# Side-chain replacements in a nanobody directed at an Imm33-like protein

The target was an Imm33-like domain-containing protein from Flavobacterium.

Target sequence: MEWNIFEKEQKEICKKYNLEWNSVNENSMLAVNDSLFLNIEPINGLRHNRNGNIEGWYIWSGDEIPHDEENFFKSIHIYHLIDSKPEILKYLGLPVGYRFQIDSKKYEDIWFDEKVANV

Starting nanobody sequence (both chains numbered sequentially, without an antibody scheme): QVQLQESGGGLVQAGGSLRLSCAASGISISIYQLAWYRQTPGKQRERIAIITIGGRTNYVDSVKGRFTISRDDAKNTMYLQMNSLIPEDTAVYYCNLTNVLVRDGPEFWGRGTQVTVSS

Here is the predicted structure of the unmutated complex.
């Protein structure tokens, strides 16, 4: 699957919400919690500032405060999501400080959160 | 009940160092975004350092390179190492815990600890 397909979708999401597209490199890393891979909904993401080869994306699933867990977020390469969770890739173009929440029933909520923008 | 207790403040000469601690009880810090704020009389409380659940940090320019925030989730404690202190660092320092994993998640504040830097 060529990355350009997901970049087109990212630009479409940004256009829909009147936002500037903020690209990510598929060979960069981001952070996930294992809940993302357990078919739990909704899927949540938030974007902090980039730090070198690490995009500021943090992604997990669920709508309740999780149980306490050491090392809640673990880094992975973005290209691993192409096969495992392709449905989130179109949101990765959202600007720093933005959050998304989605499910398989076409729920989509995108918002700016000051609490994550200045990190 | 959730309680945050700052310690390690006090009087120090310019150029000196202090280490602030924030010990939490009644809650686990592992799924919280942690921050240090400070406040001088007549001014608004400002966030000076933040550390995410994933361990990423950010600082305001006035403390970059001098202050280091850290977290020890196993000890339920966060820290602020303050080096090369200057009189402008004189303030009450507060620890803050925010859950960003849910929309409008809970936020907790410590009672504050005084840091006074003499010239």
């Amino acid at each position: 699957m060529e990355w350009n397909i997901f970049e087109k979708e990212q630009k479409e999401i940004c256009k829909k919400y009147n936002l500037e597209w903020n690209s990510v490199n598929e060979n960069s890393m981001l952070a996930v919690n294992d809940s993302l891979f357990l078919n739990i909904e909704p899927i949540n993401g938030l974007r902090h500032n980039r730090n070198g080869n690490i995009e500021g994306w943090y992604i997990w699933s669920g709508d309740e405060i999780p149980h306490d867990e050491e090392n809640f977020f673990k880094s992975i390469h973005i290209y691993h999501l192409i096969d495992s969770k392709p449905e989130i890739l179109k949101y990765l173009g959202l600007p720093v400080g933005y959050r998304f929440q989605i499910d398989s029933k076409k729920y989509e909520d995108i918002w700016f959160d000051e609490k994550v923008a200045n990190v | 009940q959730v309680q945050l207790q700052e310690s390690g403040g006090g009087l120090v000469q310019a150029g000196g160092s202090l280490r602030l601690s924030c010990a939490a009880s009644g809650i686990s810090i592992s799924i919280y975004q942690l921050a240090w704020y400070r406040q001088t009389p007549g001014k608004q409380r400002e966030r000076i350092a933040i550390i995410t659940i994933g361990g990423r940090t950010n600082y305001v320019d006035s403390v970059k390179g001098r202050f280091t925030i850290s977290r020890d989730d196993a000890k339920n404690t966060m820290y602020l190492q303050m080096n090369s202190l200057i009189p402008e660092d004189t303030a009450v320092y507060y620890c803050n815990l925010t859950n960003v994993l849910v929309r409008d998640g809970p936020e907790f504040w410590g009672r504050g600890t005084q840091v006074t830097v003499s010239s």

All interfaces were modelled, and effects on binding were predicted by evaluating those models rather than measured.

## Contacts with the target's C-terminus and acidic loop

The first mutant, I50L in CDR2, was a poorer predicted binder than the starting nanobody. The isoleucine had rested against V119, the last residue of the target sequence, whereas the leucine mutant could not be placed reliably on the target. The two side chains differ only in where they branch, so shape may have mattered here as well as hydrophobicity. The starting design remained the current lead.

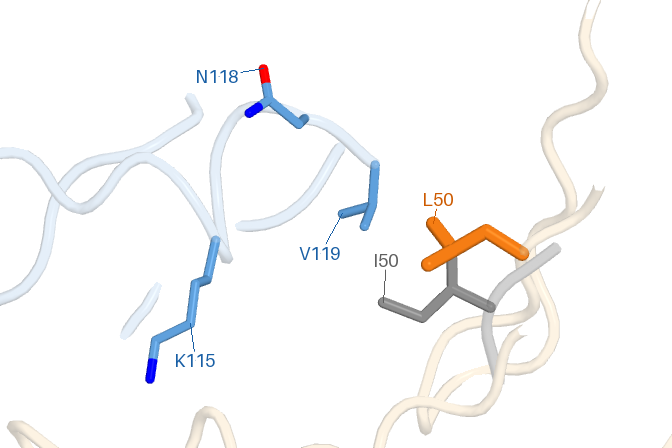
The I50L replacement beside target K115, N118 and V119, with the old side chain in gray, the new one in orange and target residues in blue. The close-ups each come from a single predicted structure, whose polar contacts are dashed; some don't hold up in repeat predictions, and the text doesn't count them.

V102I, in CDR3, left predicted binding essentially unchanged and was not kept. Isoleucine lay against E64 and I65 in the target's acidic loop, just as valine had, so the added carbon found no new partner. Elsewhere, a hydrogen bond from binder framework residue R47 to the backbone of target N118 disappeared without an evident net cost.

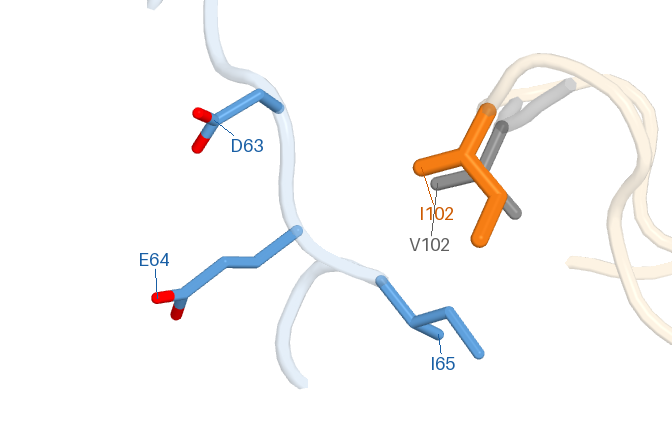
V102I shown with target D63, E64 and I65.

With N99L, also in CDR3, computed binding went down. The asparagine had only grazed target I65, and the mutant gave no dependable model of the complex. Leucine would ordinarily suit a nonpolar neighbour, so the contacts did not explain the result. The current lead was unchanged.

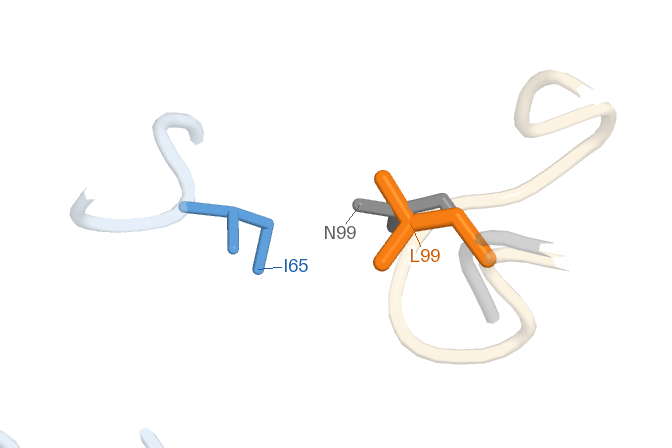
N99L shown with target I65.

Predicted affinity rose sharply with S30R+G54T, which became the current lead. In CDR1, serine 30 had formed a hydrogen bond to the backbone of target E69. Arginine instead extended along target D68, E69 and E70 and made a salt bridge with D68, bringing a positive charge to a run of acidic residues. In CDR2, glycine 54 had scarcely reached target Y58 and F73, whereas threonine met both rings and hydrogen-bonded to Y58. Both changes were chemically plausible gains, but because they came together, neither could be credited alone.

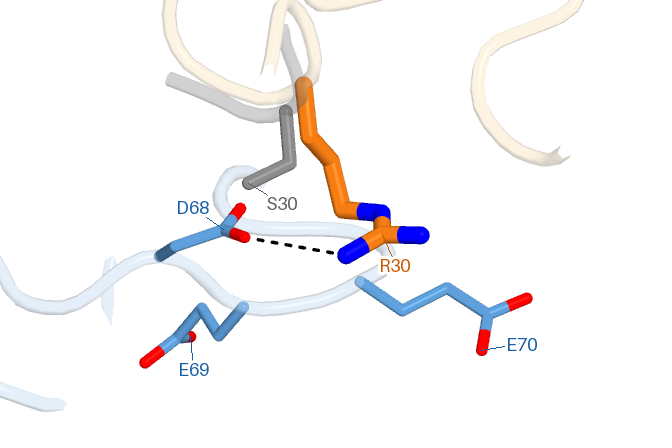
The S30R replacement with target D68, E69 and E70.

## CDR3 and CDR2 along the target's tail and strands

E107D, in CDR3, made predicted binding much weaker. Glutamate had been in marginal contact with target K115, and the shorter aspartate actually formed a salt bridge with it. Elsewhere, however, binder R30 lost contact with target E69 and binder T52 separated from target H48 and V119, although binder R56 gained target N49. The new ion pair may have come at the expense of the wider fit, and the replacement was discarded.

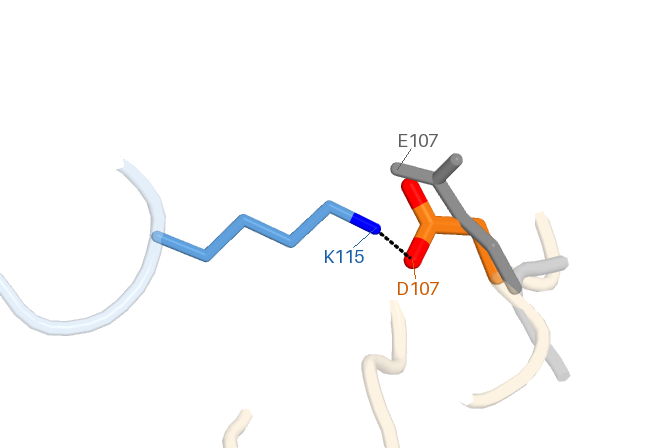
E107D shown with target K115.

The CDR2 double mutant T52Y+T54I was a far poorer predicted binder than the current lead. Binder T52 had sat against target H48 and V119, while T54 had touched target F73 and hydrogen-bonded to Y58. No trustworthy arrangement emerged for the mutant. Crowding by the large tyrosine and removal of the hydroxyl at position 54 were both possible causes, and neither replacement was retained.

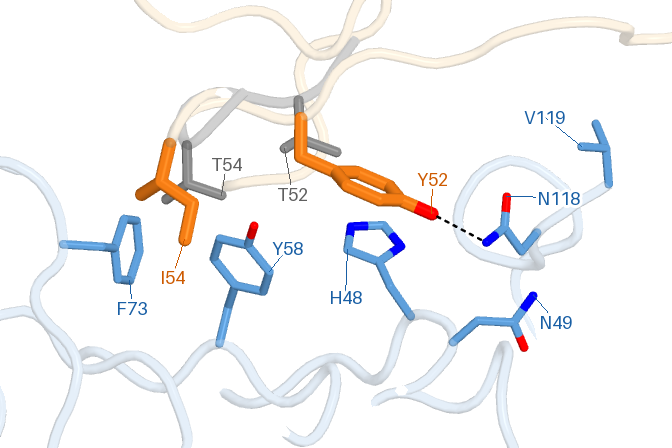
T52Y+T54I among target H48, N49, Y58, F73, N118 and V119.

Computed binding dropped steeply with V100S, in CDR3. Valine had made nonpolar contact with target L46 and V116 while its backbone hydrogen-bonded to target R99. The serine mutant could not be positioned with confidence. Since serine has the same backbone groups, the likelier loss was the hydrophobic side chain, which may have held this part of the loop in place. Valine was kept.

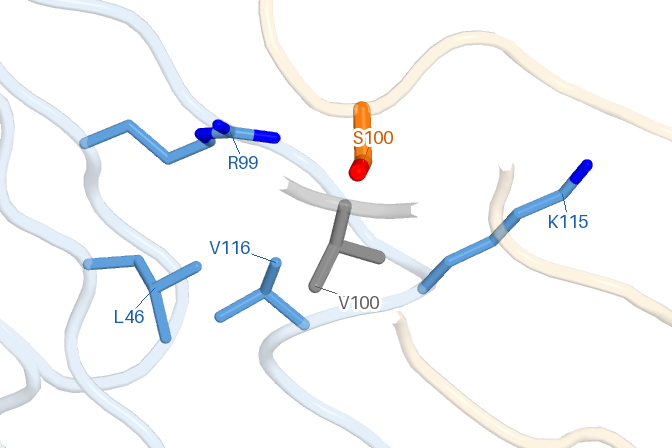
V100S with target L46, R99, K115 and V116.

## CDR1 at the acidic loop and CDR2 at the C-terminus

R30H lowered predicted affinity. Histidine still lay against target D68 and E69, but it no longer reached E70, and a hydrogen bond to D68 took the place of the salt bridge. Being shorter and mostly uncharged at neutral pH, it probably complemented the acidic loop less well than arginine, which stayed in the current lead.

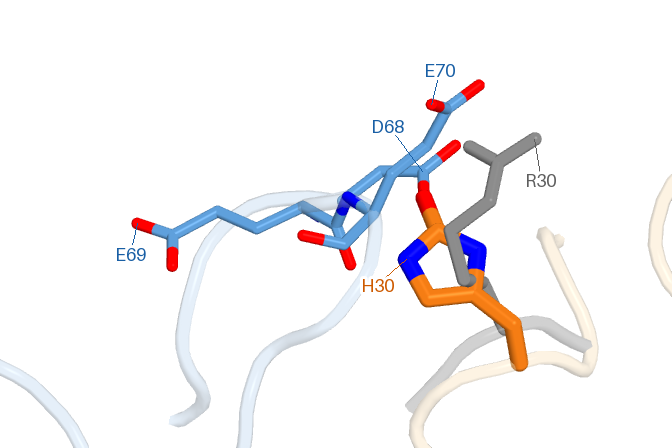
R30H beside target D68, E69 and E70.

Predicted binding was also weaker with N58L, in CDR2. The binder's asparagine had contacted target N118 and V119 and hydrogen-bonded to the N118 backbone. Leucine preserved the packing but could not make that bond, and the bond from binder R47 to the same residue's backbone was lost as well. This stretch of the target appeared to need polar partners for its main chain, and the mutant was set aside.

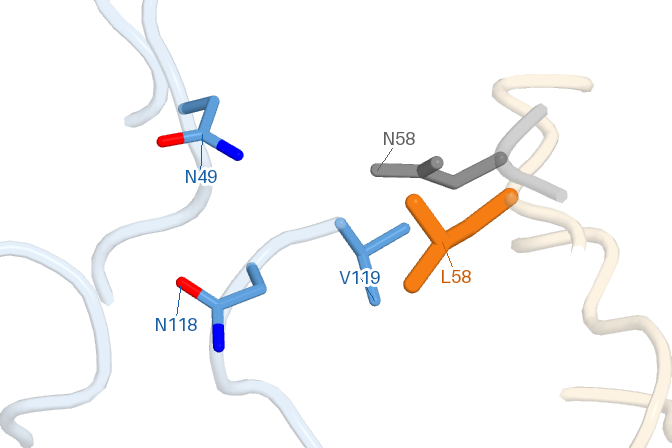
N58L beside target N49, N118 and V119.

Changing both positions, in R30Y+N58Q, caused a large fall in predicted affinity. The model was too uncertain to assign new contacts. Tyrosine removed the charge that had paired with target D68, and glutamine lengthened the side chain that had reached the backbone of target N118. Either could have contributed, and the current lead kept R30 and N58.

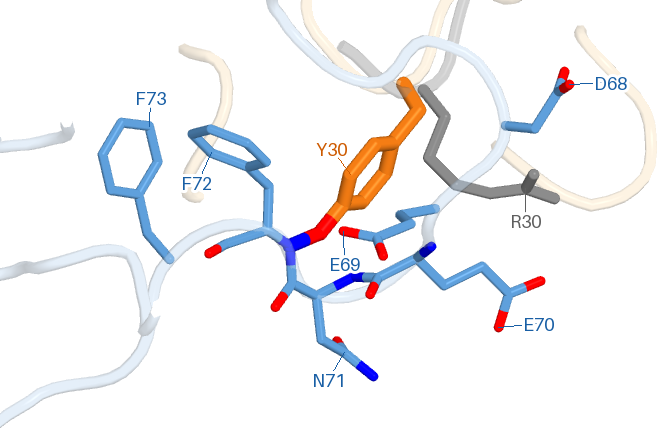
The R30Y replacement with target residues D68 through F73.

## The aromatic surface around target Y58 and F73

T54I, now tested alone, gave a poorer predicted binder. Isoleucine remained against target Y58 and F73 but lacked the hydroxyl for the hydrogen bond to Y58. Neighbouring contacts loosened too: binder T52 and R56 left target H48, and binder N58 no longer packed against target N118. Threonine, which was retained, may therefore have helped to seat CDR2 as a whole. The larger loss with T52Y+T54I suggested that the tyrosine had added a penalty in that pair.

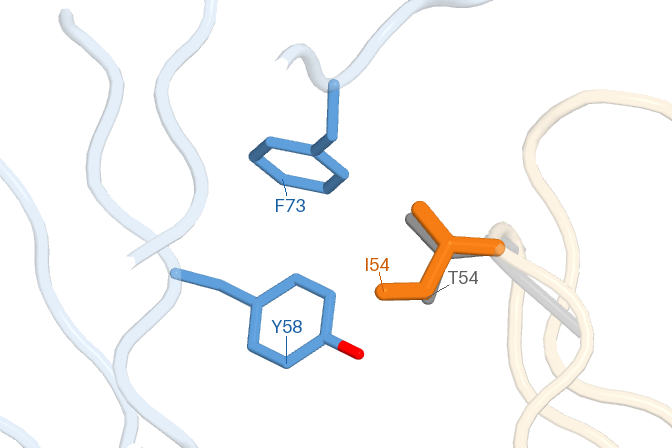
T54I with target Y58 and F73.

For T54V+L101M, computed binding went down, and neither replacement was carried forward. Valine resembles threonine in shape and kept the contacts with target Y58 and F73, again without the hydrogen bond. In CDR3, leucine 101 had nestled among target W60, P66, F72 and F73, with a backbone hydrogen bond to W60. The more flexible methionine retained only nonpolar contact with W60. Both sites lost interactions, so their shares of the decline could not be separated.

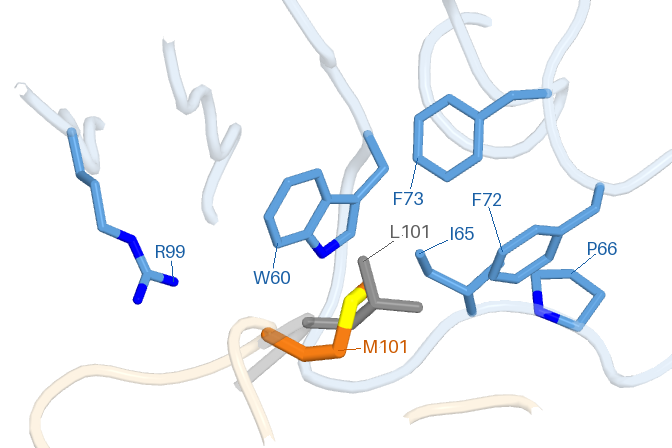
The L101M replacement among target W60, I65, P66, F72, F73 and R99.

T52I made predicted binding stronger and joined S30R and G54T in the current lead. Threonine had contacted target H48 and V119, whereas isoleucine lay against target Y58. Nearby, binder R56 exchanged target H48 for N49, while binder T54 and N58 lost their packing against target Y58 and N118, respectively. Isoleucine keeps the branching of threonine but is larger and nonpolar, so it may have suited the aromatic surface without the bulk of tyrosine.

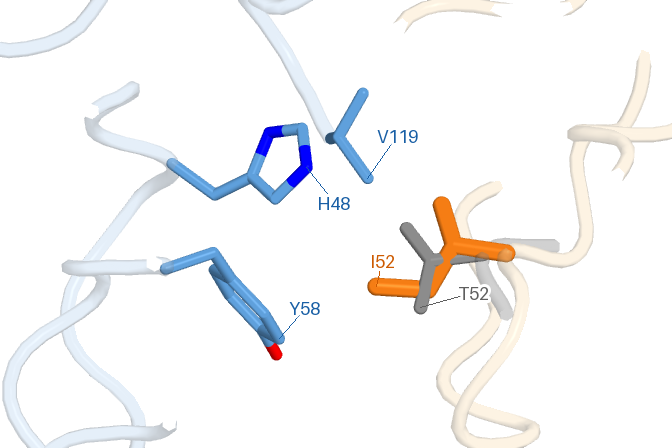
T52I with target H48, Y58 and V119.

## CDR1 near target D68 and K115

Predicted affinity fell greatly with S28Y. The small serine had sat against target D68 and hydrogen-bonded to it, while tyrosine lay against target H67 instead. Binder R30 lost its salt bridge and packing with target D68, as well as its contact with E70. New contacts formed from binder R30 and I53 to target F72 and from binder I31 to target H67, but they evidently did not compensate. The bulky ring seemed to have shifted CDR1 along the acidic loop, and serine was kept.

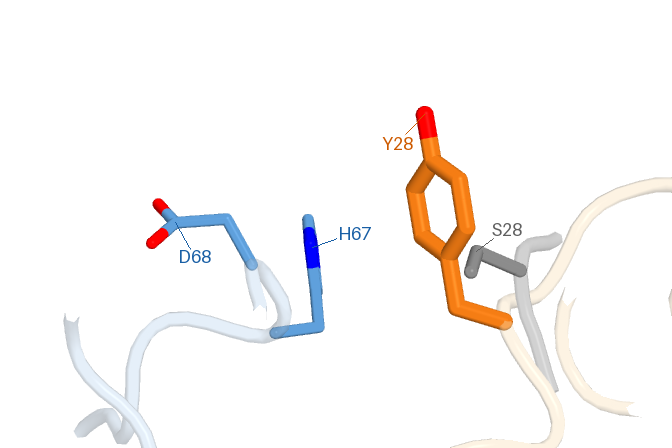
S28Y beside target H67 and D68.

Q33N was about as good a predicted binder as the current lead and was not adopted. Glutamine had hydrogen-bonded to the backbone of target K115, whereas the shorter asparagine made no consistent contact. The bond from binder N58 to the target N118 backbone and the contact of binder V100 with target V116 also disappeared. The contacts did not explain why these losses were tolerated.

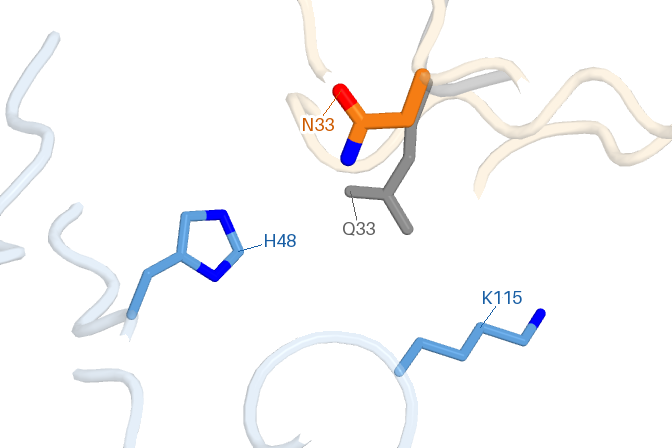
Q33N shown with target H48 and K115.

With S28Q, predicted binding was far weaker. Glutamine hydrogen-bonded to target H67 in place of D68. Binder R30 again lost its salt bridge to target D68 and its contact with E70, binder I31 moved from target P66 to H67, and binder R30 and I53 gained target F72. Two chemically different side chains had thus produced a similar shift, suggesting that position 28 needed to stay small for R30 to pair with D68. The current lead stood.

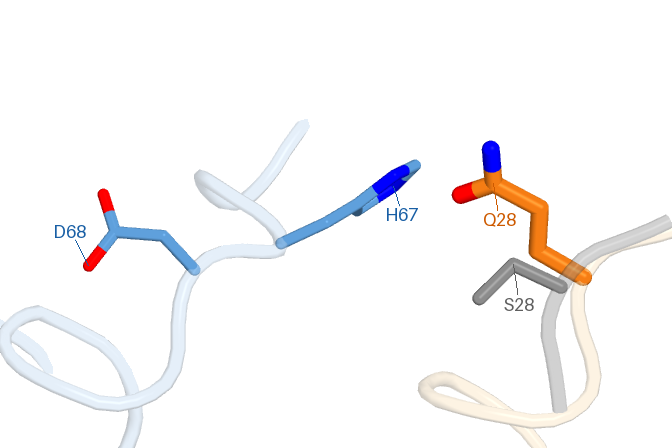
S28Q beside target H67 and D68.

## The base of CDR3

T98V left computed binding at about the same level and was not carried forward. Threonine had only brushed target K115, and valine made fuller contact with it. Exchanging a hydroxyl for a methyl group at nearly constant size apparently mattered little beside this lysine.

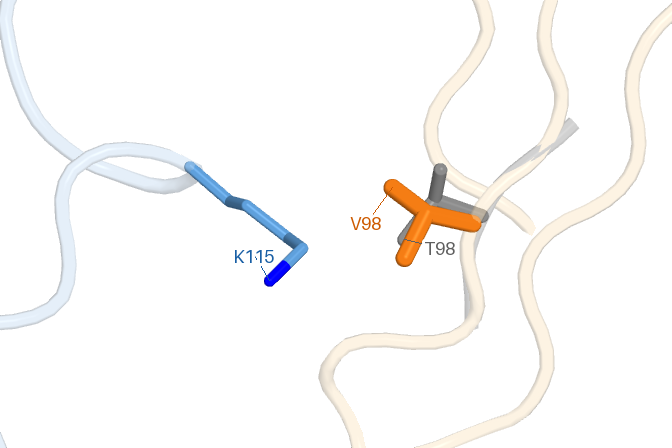
T98V shown with target K115.

N99L, made this time on the S30R+T52I+G54T background, raised predicted affinity and entered the current lead. Here the asparagine already lay against target I65, and leucine kept that contact with a better-matched, nonpolar side chain. Binder R47 gained a hydrogen bond to the backbone of target K115, and binder E107 formed a salt bridge with the same lysine. Meanwhile, binder V102 lost target E64 and binder P106 lost target I65. The same replacement had weakened predicted binding in the starting nanobody, so its effect depended on the rest of the design. The intervening replacements may have seated CDR3 in a way that accommodated leucine.

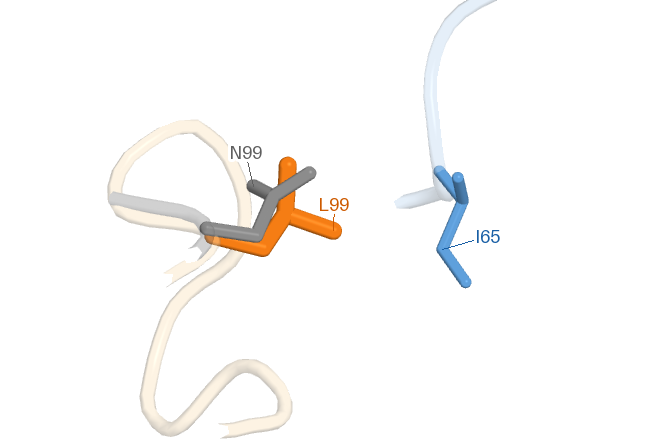
N99L shown beside target I65.

## The whole interface

The best design overall was S30R+T52I+G54T+N99L, a far better predicted binder than the starting nanobody, with a confidently modelled interface.

Final sequence: QVQLQESGGGLVQAGGSLRLSCAASGISIRIYQLAWYRQTPGKQRERIAIIIITGRTNYVDSVKGRFTISRDDAKNTMYLQMNSLIPEDTAVYYCNLTLVLVRDGPEFWGRGTQVTVSS

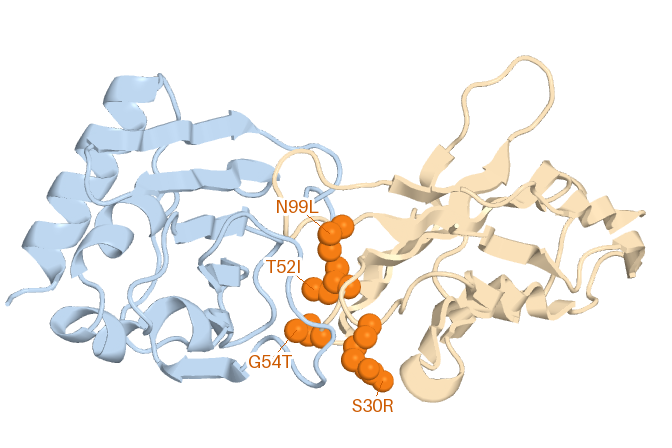
The final complex, with the target in pale blue, the binder in pale orange and the side chains that differ from the start as orange spheres.

At the target's acidic loop, the predictions favored a small hydrogen-bonding residue at binder position 28 and a long, positively charged one at 30, with serine and arginine both engaging target D68. In CDR2 they favored isoleucine at 50 and 52, which together covered target H48, Y58 and V119 in the final model, and asparagine at 58 for the backbone of target N118. Threonine was preferred to isoleucine at 54, although the final model showed it only against target F73, so its earlier bond to Y58 may not have been the whole reason.

In CDR3, the favored design presented a nonpolar run: L99 and V102 against target I65, V100 against target L46 and V116, and L101 among target W60, P66, F72 and F73. Salt bridges lay alongside, from binder E107 to target K115 and from binder R103, which was never varied, to target D109. Binder positions 33, 98 and 102 tolerated conservative replacements without benefit.

The predictions argued against enlarging binder residue 28, removing the charge at 30, making 100 small and polar, shortening 107, or exchanging the polar groups at 54 and 58 for hydrocarbon. Leucine at 50 was also disfavored, as was, probably, a bulky ring at 52. Added hydrophobicity was favored only at particular sites, and at position 99 only after the rest of the interface had changed.